The target was a DUF1722 domain-containing protein from Lactobacillales, with the sequence: MSQWQQDWAYQKYWVMAHSQQHYNAIRQLARHNDWSATKQERYQQLLAEAEQITPTKATLTTAYQHVWGYFKKQCTLAEKQRYLNLLTNLTPAHDQLGPFLWQLTVKYEVAYLLASRLLRTFDQHENQR

The starting binder was a nanobody, numbered here sequentially rather than by an antibody scheme: DVQLVESGGGLVQPGGSLRLSCAASGFTYPIFSMGWFRQAPGKEREFIGGIILVGGRTYYAVSVKGRFTISRDNSKNTLYLQMNSLRPEDTAVYYCAAVVLLDDDVDSYQQYWGQGTLVTVSS

All structures and binding outcomes described here were predicted by computation, and none was measured.

The first trial put phenylalanine in place of Tyr109, a CDR3 residue that lay against the target's Tyr70, Val110 and Tyr112. Once this substitution was made, the predicted interaction was preserved, and the starting design remained the running best. Phe109 still met Tyr70 and Tyr112, which suggested that the hydroxyl group had added little.

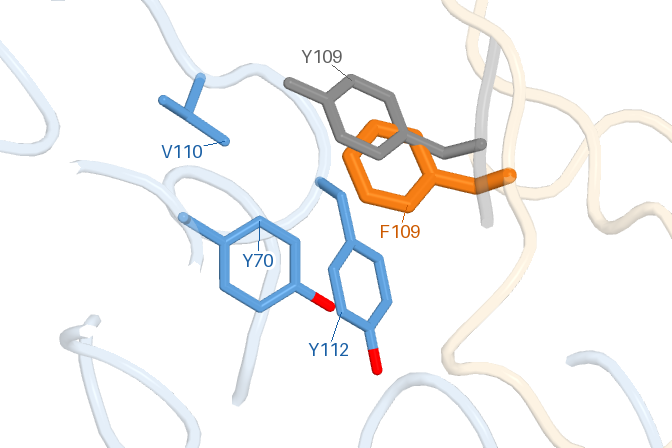
Phenylalanine (orange) in place of Tyr109 (gray), with target residues Tyr70, Val110 and Tyr112 in blue. Here and below, any dashes link polar atoms that lie close in one sampled model; a bond that most other predictions lack is treated as absent in the text.

The second trial put asparagine in place of Ser33 in CDR1, which only grazed the target's Ala111 and Ala115. With asparagine in the sequence, predicted affinity was higher, and the substitution was kept. Asn33 rested on Ala115 and hydrogen-bonded to the backbone of Ala111, its amide apparently spanning a gap too wide for serine.

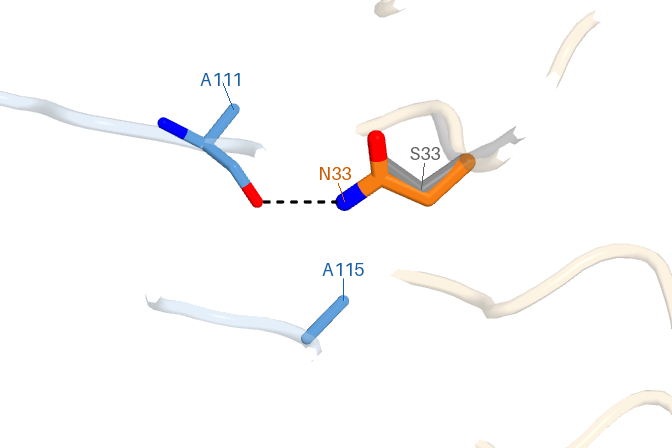
Asparagine in place of Ser33, beside target Ala111 and Ala115.

Next came arginine in place of Tyr59, a CDR2 residue in contact with the target's Leu114, Ala115 and Arg120. When it was introduced into the running best, modelled binding was greatly weakened. The variant could not be placed reliably on the target. Losing a ring from a nonpolar patch and bringing positive charge near Arg120 may both have contributed.

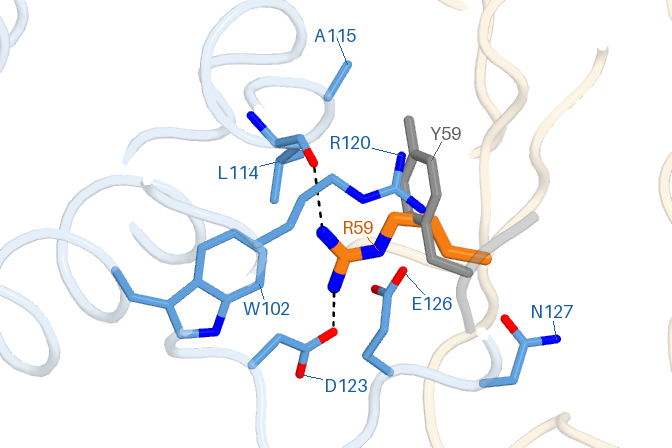
Arginine in place of Tyr59, with target residues including Leu114, Ala115 and Arg120.

The fourth trial put asparagine in place of Tyr109, whose ring now touched the target's Tyr70 and Tyr112. For this binder, the predicted association was favored over the running best, and the substitution was carried forward. Asn109 stayed against Tyr112 and formed a hydrogen bond to Tyr70, although framework Val62 lost contact with target His125. A short polar amide seemed to suit Tyr70 better than either aromatic ring had.

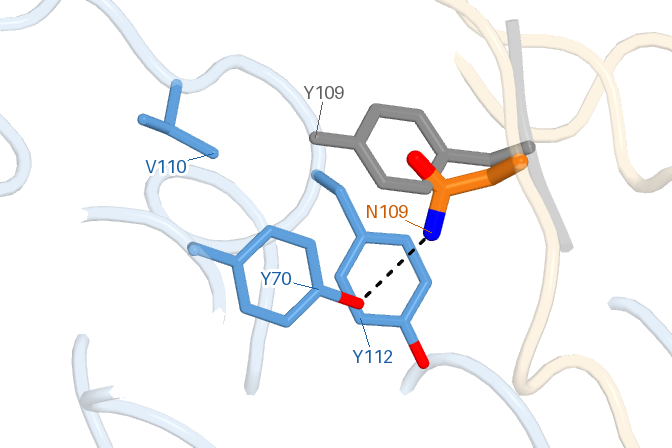
Asparagine in place of Tyr109, beside target Tyr70, Val110 and Tyr112.

Threonine was then tried in place of Phe32, a CDR1 residue set among the target's Gln6, Ala9, Tyr10, Tyr112 and Ala115. Once this change was made, the computed interaction was severely undermined. Thr32 reached only Gln6 and Ala9, probably being too small to fill the site. Elsewhere, binder Asp105 lost its salt bridge to target Arg27 and binder Val106 left Ala9, while Val62 regained target His125.

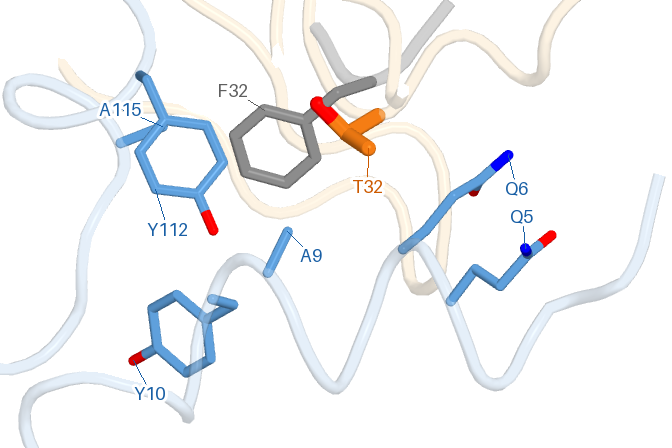
Threonine in place of Phe32, with target residues including Gln6, Ala9, Tyr10 and Tyr112.

The sixth trial put isoleucine in place of Leu101, which rested on the target's Gln5 and Ala9 from CDR3. With isoleucine in the sequence, expected affinity was about the same, and leucine was retained. Ile101 touched target Met1 instead, so this position appeared to tolerate some change in the shape of its aliphatic side chain.

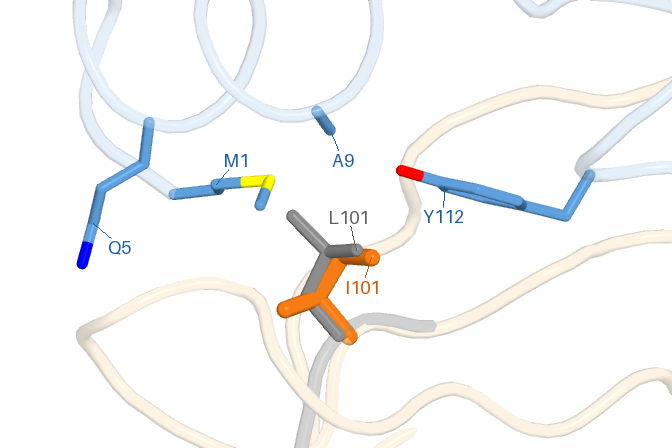
Isoleucine in place of Leu101, beside target Met1, Gln5, Ala9 and Tyr112.

Arginine followed in place of the binder's Asn33, which bonded to the target backbone at Ala111 and touched Ala115. When it was introduced, predicted binding was sharply weakened. No dependable bound arrangement emerged, but a long, charged side chain plausibly had no room so close to the target backbone.

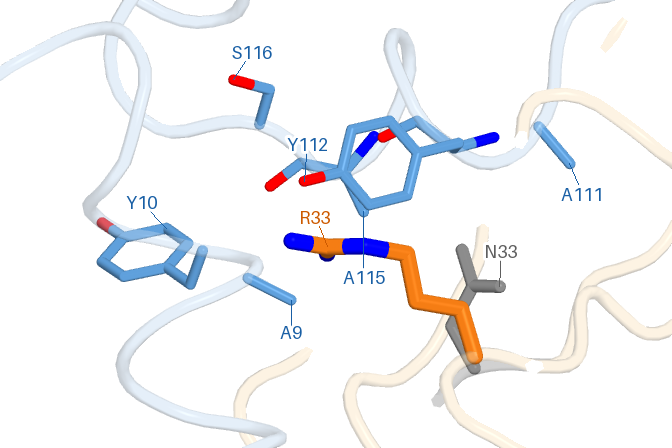
Arginine in place of Asn33, laid onto the earlier design's pose near target Ala111, Tyr112 and Ala115.

The eighth trial put asparagine in place of Gln111, a CDR3 residue that lay against target Ala111 and hydrogen-bonded to the target backbone at Glu109 and Ala111. For the resulting binder, the modelled association was strongly disfavored relative to the running best. Asn111 merely brushed Ala111, suggesting that an amide one methylene shorter could not reach the backbone. In the framework, Trp113 lost Glu109, and new contacts from Glu46 to Glu109 and from Val62 to target His125 did not compensate.

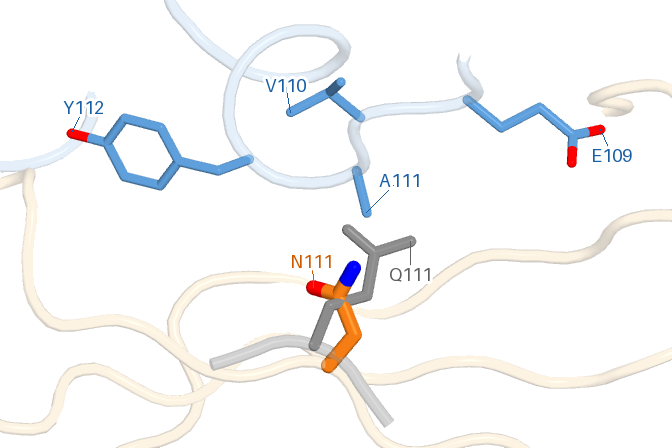
Asparagine in place of Gln111, beside target Glu109, Val110, Ala111 and Tyr112.

Next was tryptophan in place of Val106 in CDR3, which touched the target's Trp8, Ala9 and Lys12 and made a backbone hydrogen bond to Lys12. Once the substitution was made, the predicted interaction was undermined. Trp106 kept that bond and gave up Ala9 while reaching target Trp4, Arg27 and Ala30, and binder Val62 again met target His125. This broader set of contacts did not explain the decline.

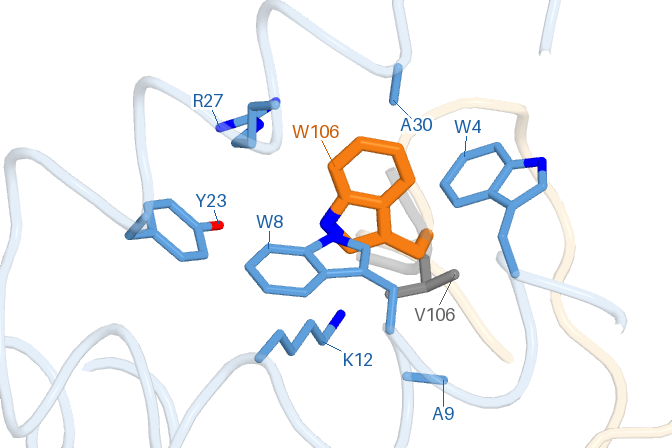
Tryptophan in place of Val106, with target residues including Trp4, Trp8, Lys12 and Arg27.

The tenth trial put alanine in place of Asp104, a CDR3 residue in only glancing contact with the target's Trp4, Gln5 and Ala30. With alanine in the sequence, computed affinity was higher, and this design became the running best. Ala104 made a backbone hydrogen bond to Gln5, although binder Asp107 lost its salt bridge to target Lys12. Removing a carboxylate that had no partner may have let the loop settle against the helix.

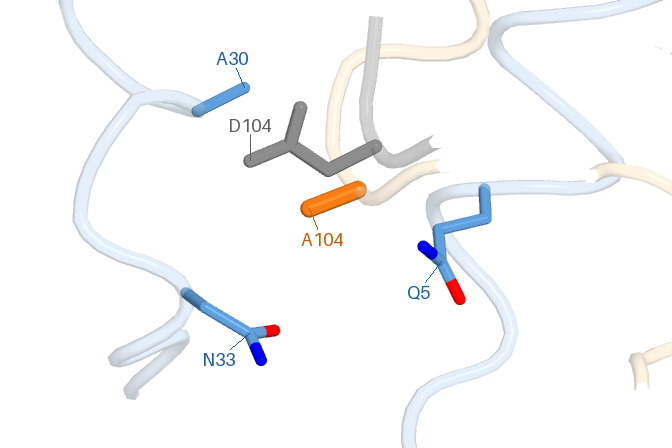
Alanine in place of Asp104, beside target Gln5, Ala30 and Asn33.

Tyrosine was then put back in place of the binder's Asn109, which hydrogen-bonded to target Tyr70 and touched target Tyr112. When it was introduced into the running best, predicted binding was greatly weakened. The ring met both tyrosines without the hydrogen bond, and binder Asp105 lost its salt bridge to target Arg27. That additional loss may explain why the reversal cost more than the earlier substitution had gained.

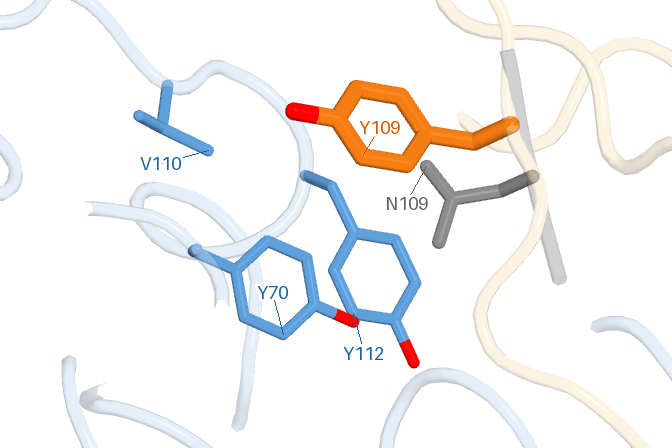
Tyrosine in place of Asn109, beside target Tyr70, Val110 and Tyr112.

The twelfth trial put tyrosine in place of Ile31, a CDR1 residue that scarcely reached target Gln6. For the binder carrying it, the predicted association was heavily disfavored relative to the running best. Its position on the target was uncertain, and the slight original contact offered no explanation. The larger ring might have disturbed the loop that presents Phe32 and Asn33.

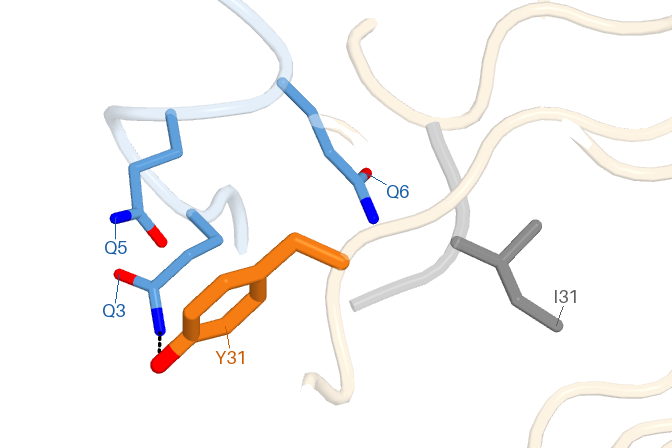
Tyrosine in place of Ile31, beside target Gln3, Gln5 and Gln6.

Glutamine was next tried in place of the binder's Ala104, whose backbone bonded to target Gln5. Once this substitution was made, the modelled interaction was preserved as in the running best, which kept its alanine. Gln104 retained the bond and also touched the target's Asn33. Since both neutral residues served, the earlier gain probably owed more to removing aspartate's charge than to alanine's small size.

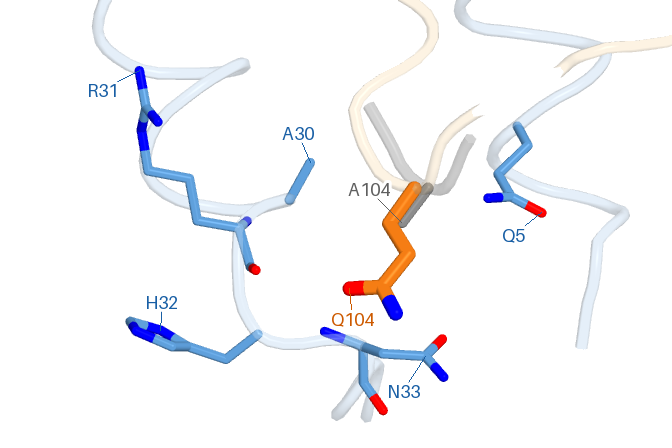
Glutamine in place of Ala104, with target residues including Gln5, Ala30 and Asn33.

The fourteenth trial put methionine in place of Ile52 in CDR2, which sat against the target's Tyr10 and Ala115. With methionine in the sequence, predicted affinity was essentially unchanged, and isoleucine stayed. Met52 kept only Tyr10, implying that nonpolar cover for that ring was enough at this position.

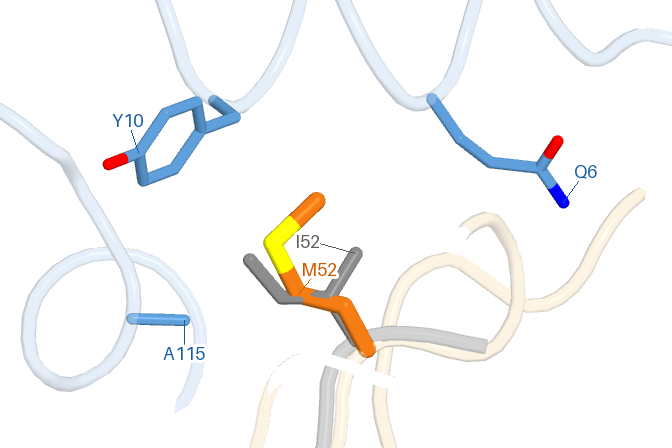
Methionine in place of Ile52, beside target Gln6, Tyr10 and Ala115.

Isoleucine followed in place of Asp107, a CDR3 residue that now only skirted the target's Lys12 and Arg27. When it was introduced, computed binding was weakened. Ile107 made only marginal contact with Lys12 and target Tyr70, although binder Asp105 gained packing against Arg27. An acidic group near these basic residues may have helped even without a direct salt bridge.

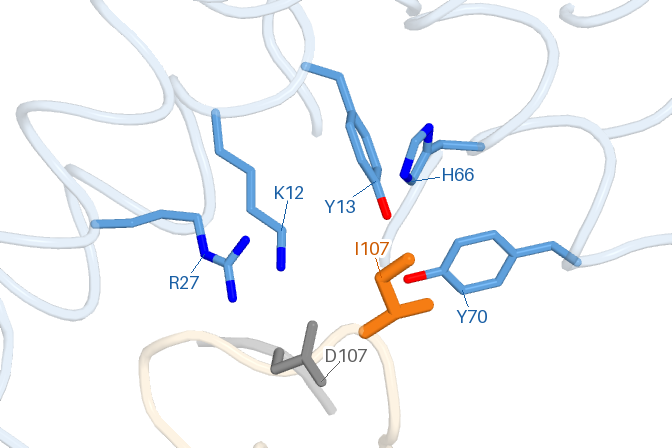
Isoleucine in place of Asp107, with target residues including Lys12, Arg27 and Tyr70.

The sixteenth trial put isoleucine in place of the binder's Phe32, still surrounded by target Gln6, Ala9, Tyr10, Tyr112 and Ala115. For this binder, the predicted association was disfavored relative to the running best. Ile32 lost Tyr10 and Ala115, binder Asn33 lost its bond to target Ala111, and binder Leu101 left Gln6 and Ala9. Unlike threonine, isoleucine still reached Tyr112, consistent with a milder penalty for filling more of the site.

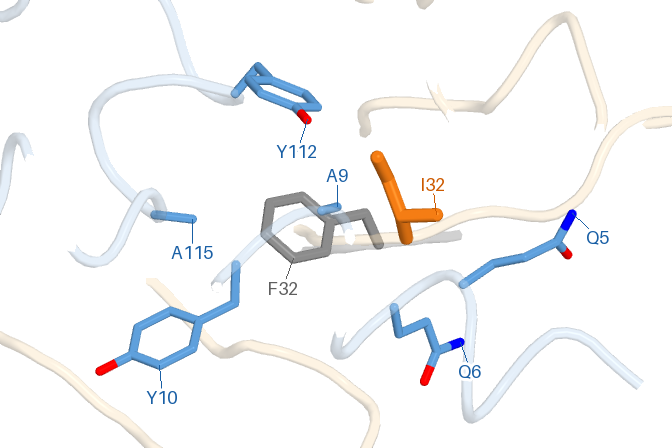
Isoleucine in place of Phe32, with target residues including Ala9, Tyr10, Tyr112 and Ala115.

Isoleucine was also tried in place of the binder's Asn33, the neighbor of target Ala115 and hydrogen-bond partner of the target's Ala111 backbone. Once the substitution was made, the predicted interaction was badly undermined. Ile33 still touched Ala115 but could not supply the bond. Binder Phe32 lost target Tyr10 and Ala115, and Ile52 also left Tyr10, while binder Pro30 gained target Met1 and binder Arg57 bonded to Tyr10. The amide thus seemed to help seat its neighbors.

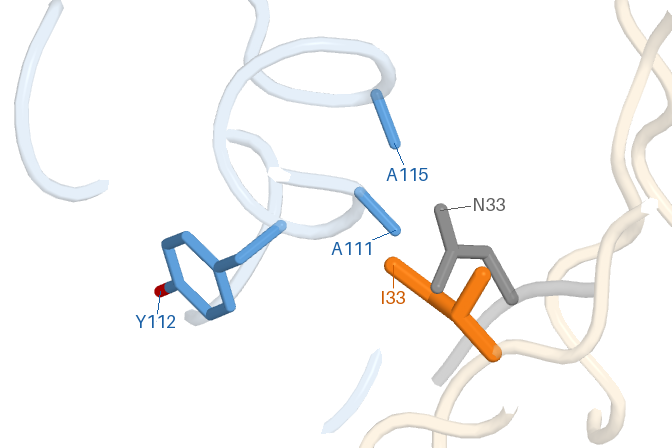
Isoleucine in place of Asn33, beside target Ala111, Tyr112 and Ala115.

The best design overall carried asparagine in place of Ser33, alanine in place of Asp104 and asparagine in place of Tyr109. It was predicted to bind far better than the starting nanobody, through a confidently modelled interface, and had the sequence: DVQLVESGGGLVQPGGSLRLSCAASGFTYPIFNMGWFRQAPGKEREFIGGIILVGGRTYYAVSVKGRFTISRDNSKNTLYLQMNSLRPEDTAVYYCAAVVLLDADVDSNQQYWGQGTLVTVSS

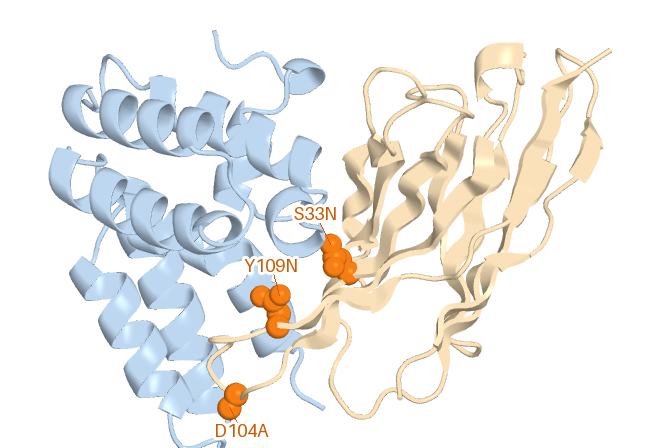
The whole final complex, with the target pale blue, the binder pale orange and the substituted side chains as orange spheres.

Taken together, the predictions favored binders that combined aromatic packing with amides of suitable length. The binder's Phe32 bridged the target helices bearing Tyr10 and Tyr112, and Tyr59 covered target Ala115 and Arg120. Asn33 and Gln111 bonded to the target backbone around Ala111, and Asn109 to target Tyr70. CDR3 did best with a neutral residue at 104, valine at 106 and aspartate at 107, while positions 52 and 101 each accepted another nonpolar side chain. Framework contacts with target Glu109 and Leu114, and the salt bridge from Asp105 to target Arg27, were also present but were not tested directly. The predictions disfavored smaller side chains at binder positions 32 and 111, arginine at 33 or 59, isoleucine at 33 or 107, and aromatic rings at 31, 106 or 109, even where the added bulk touched more of the target.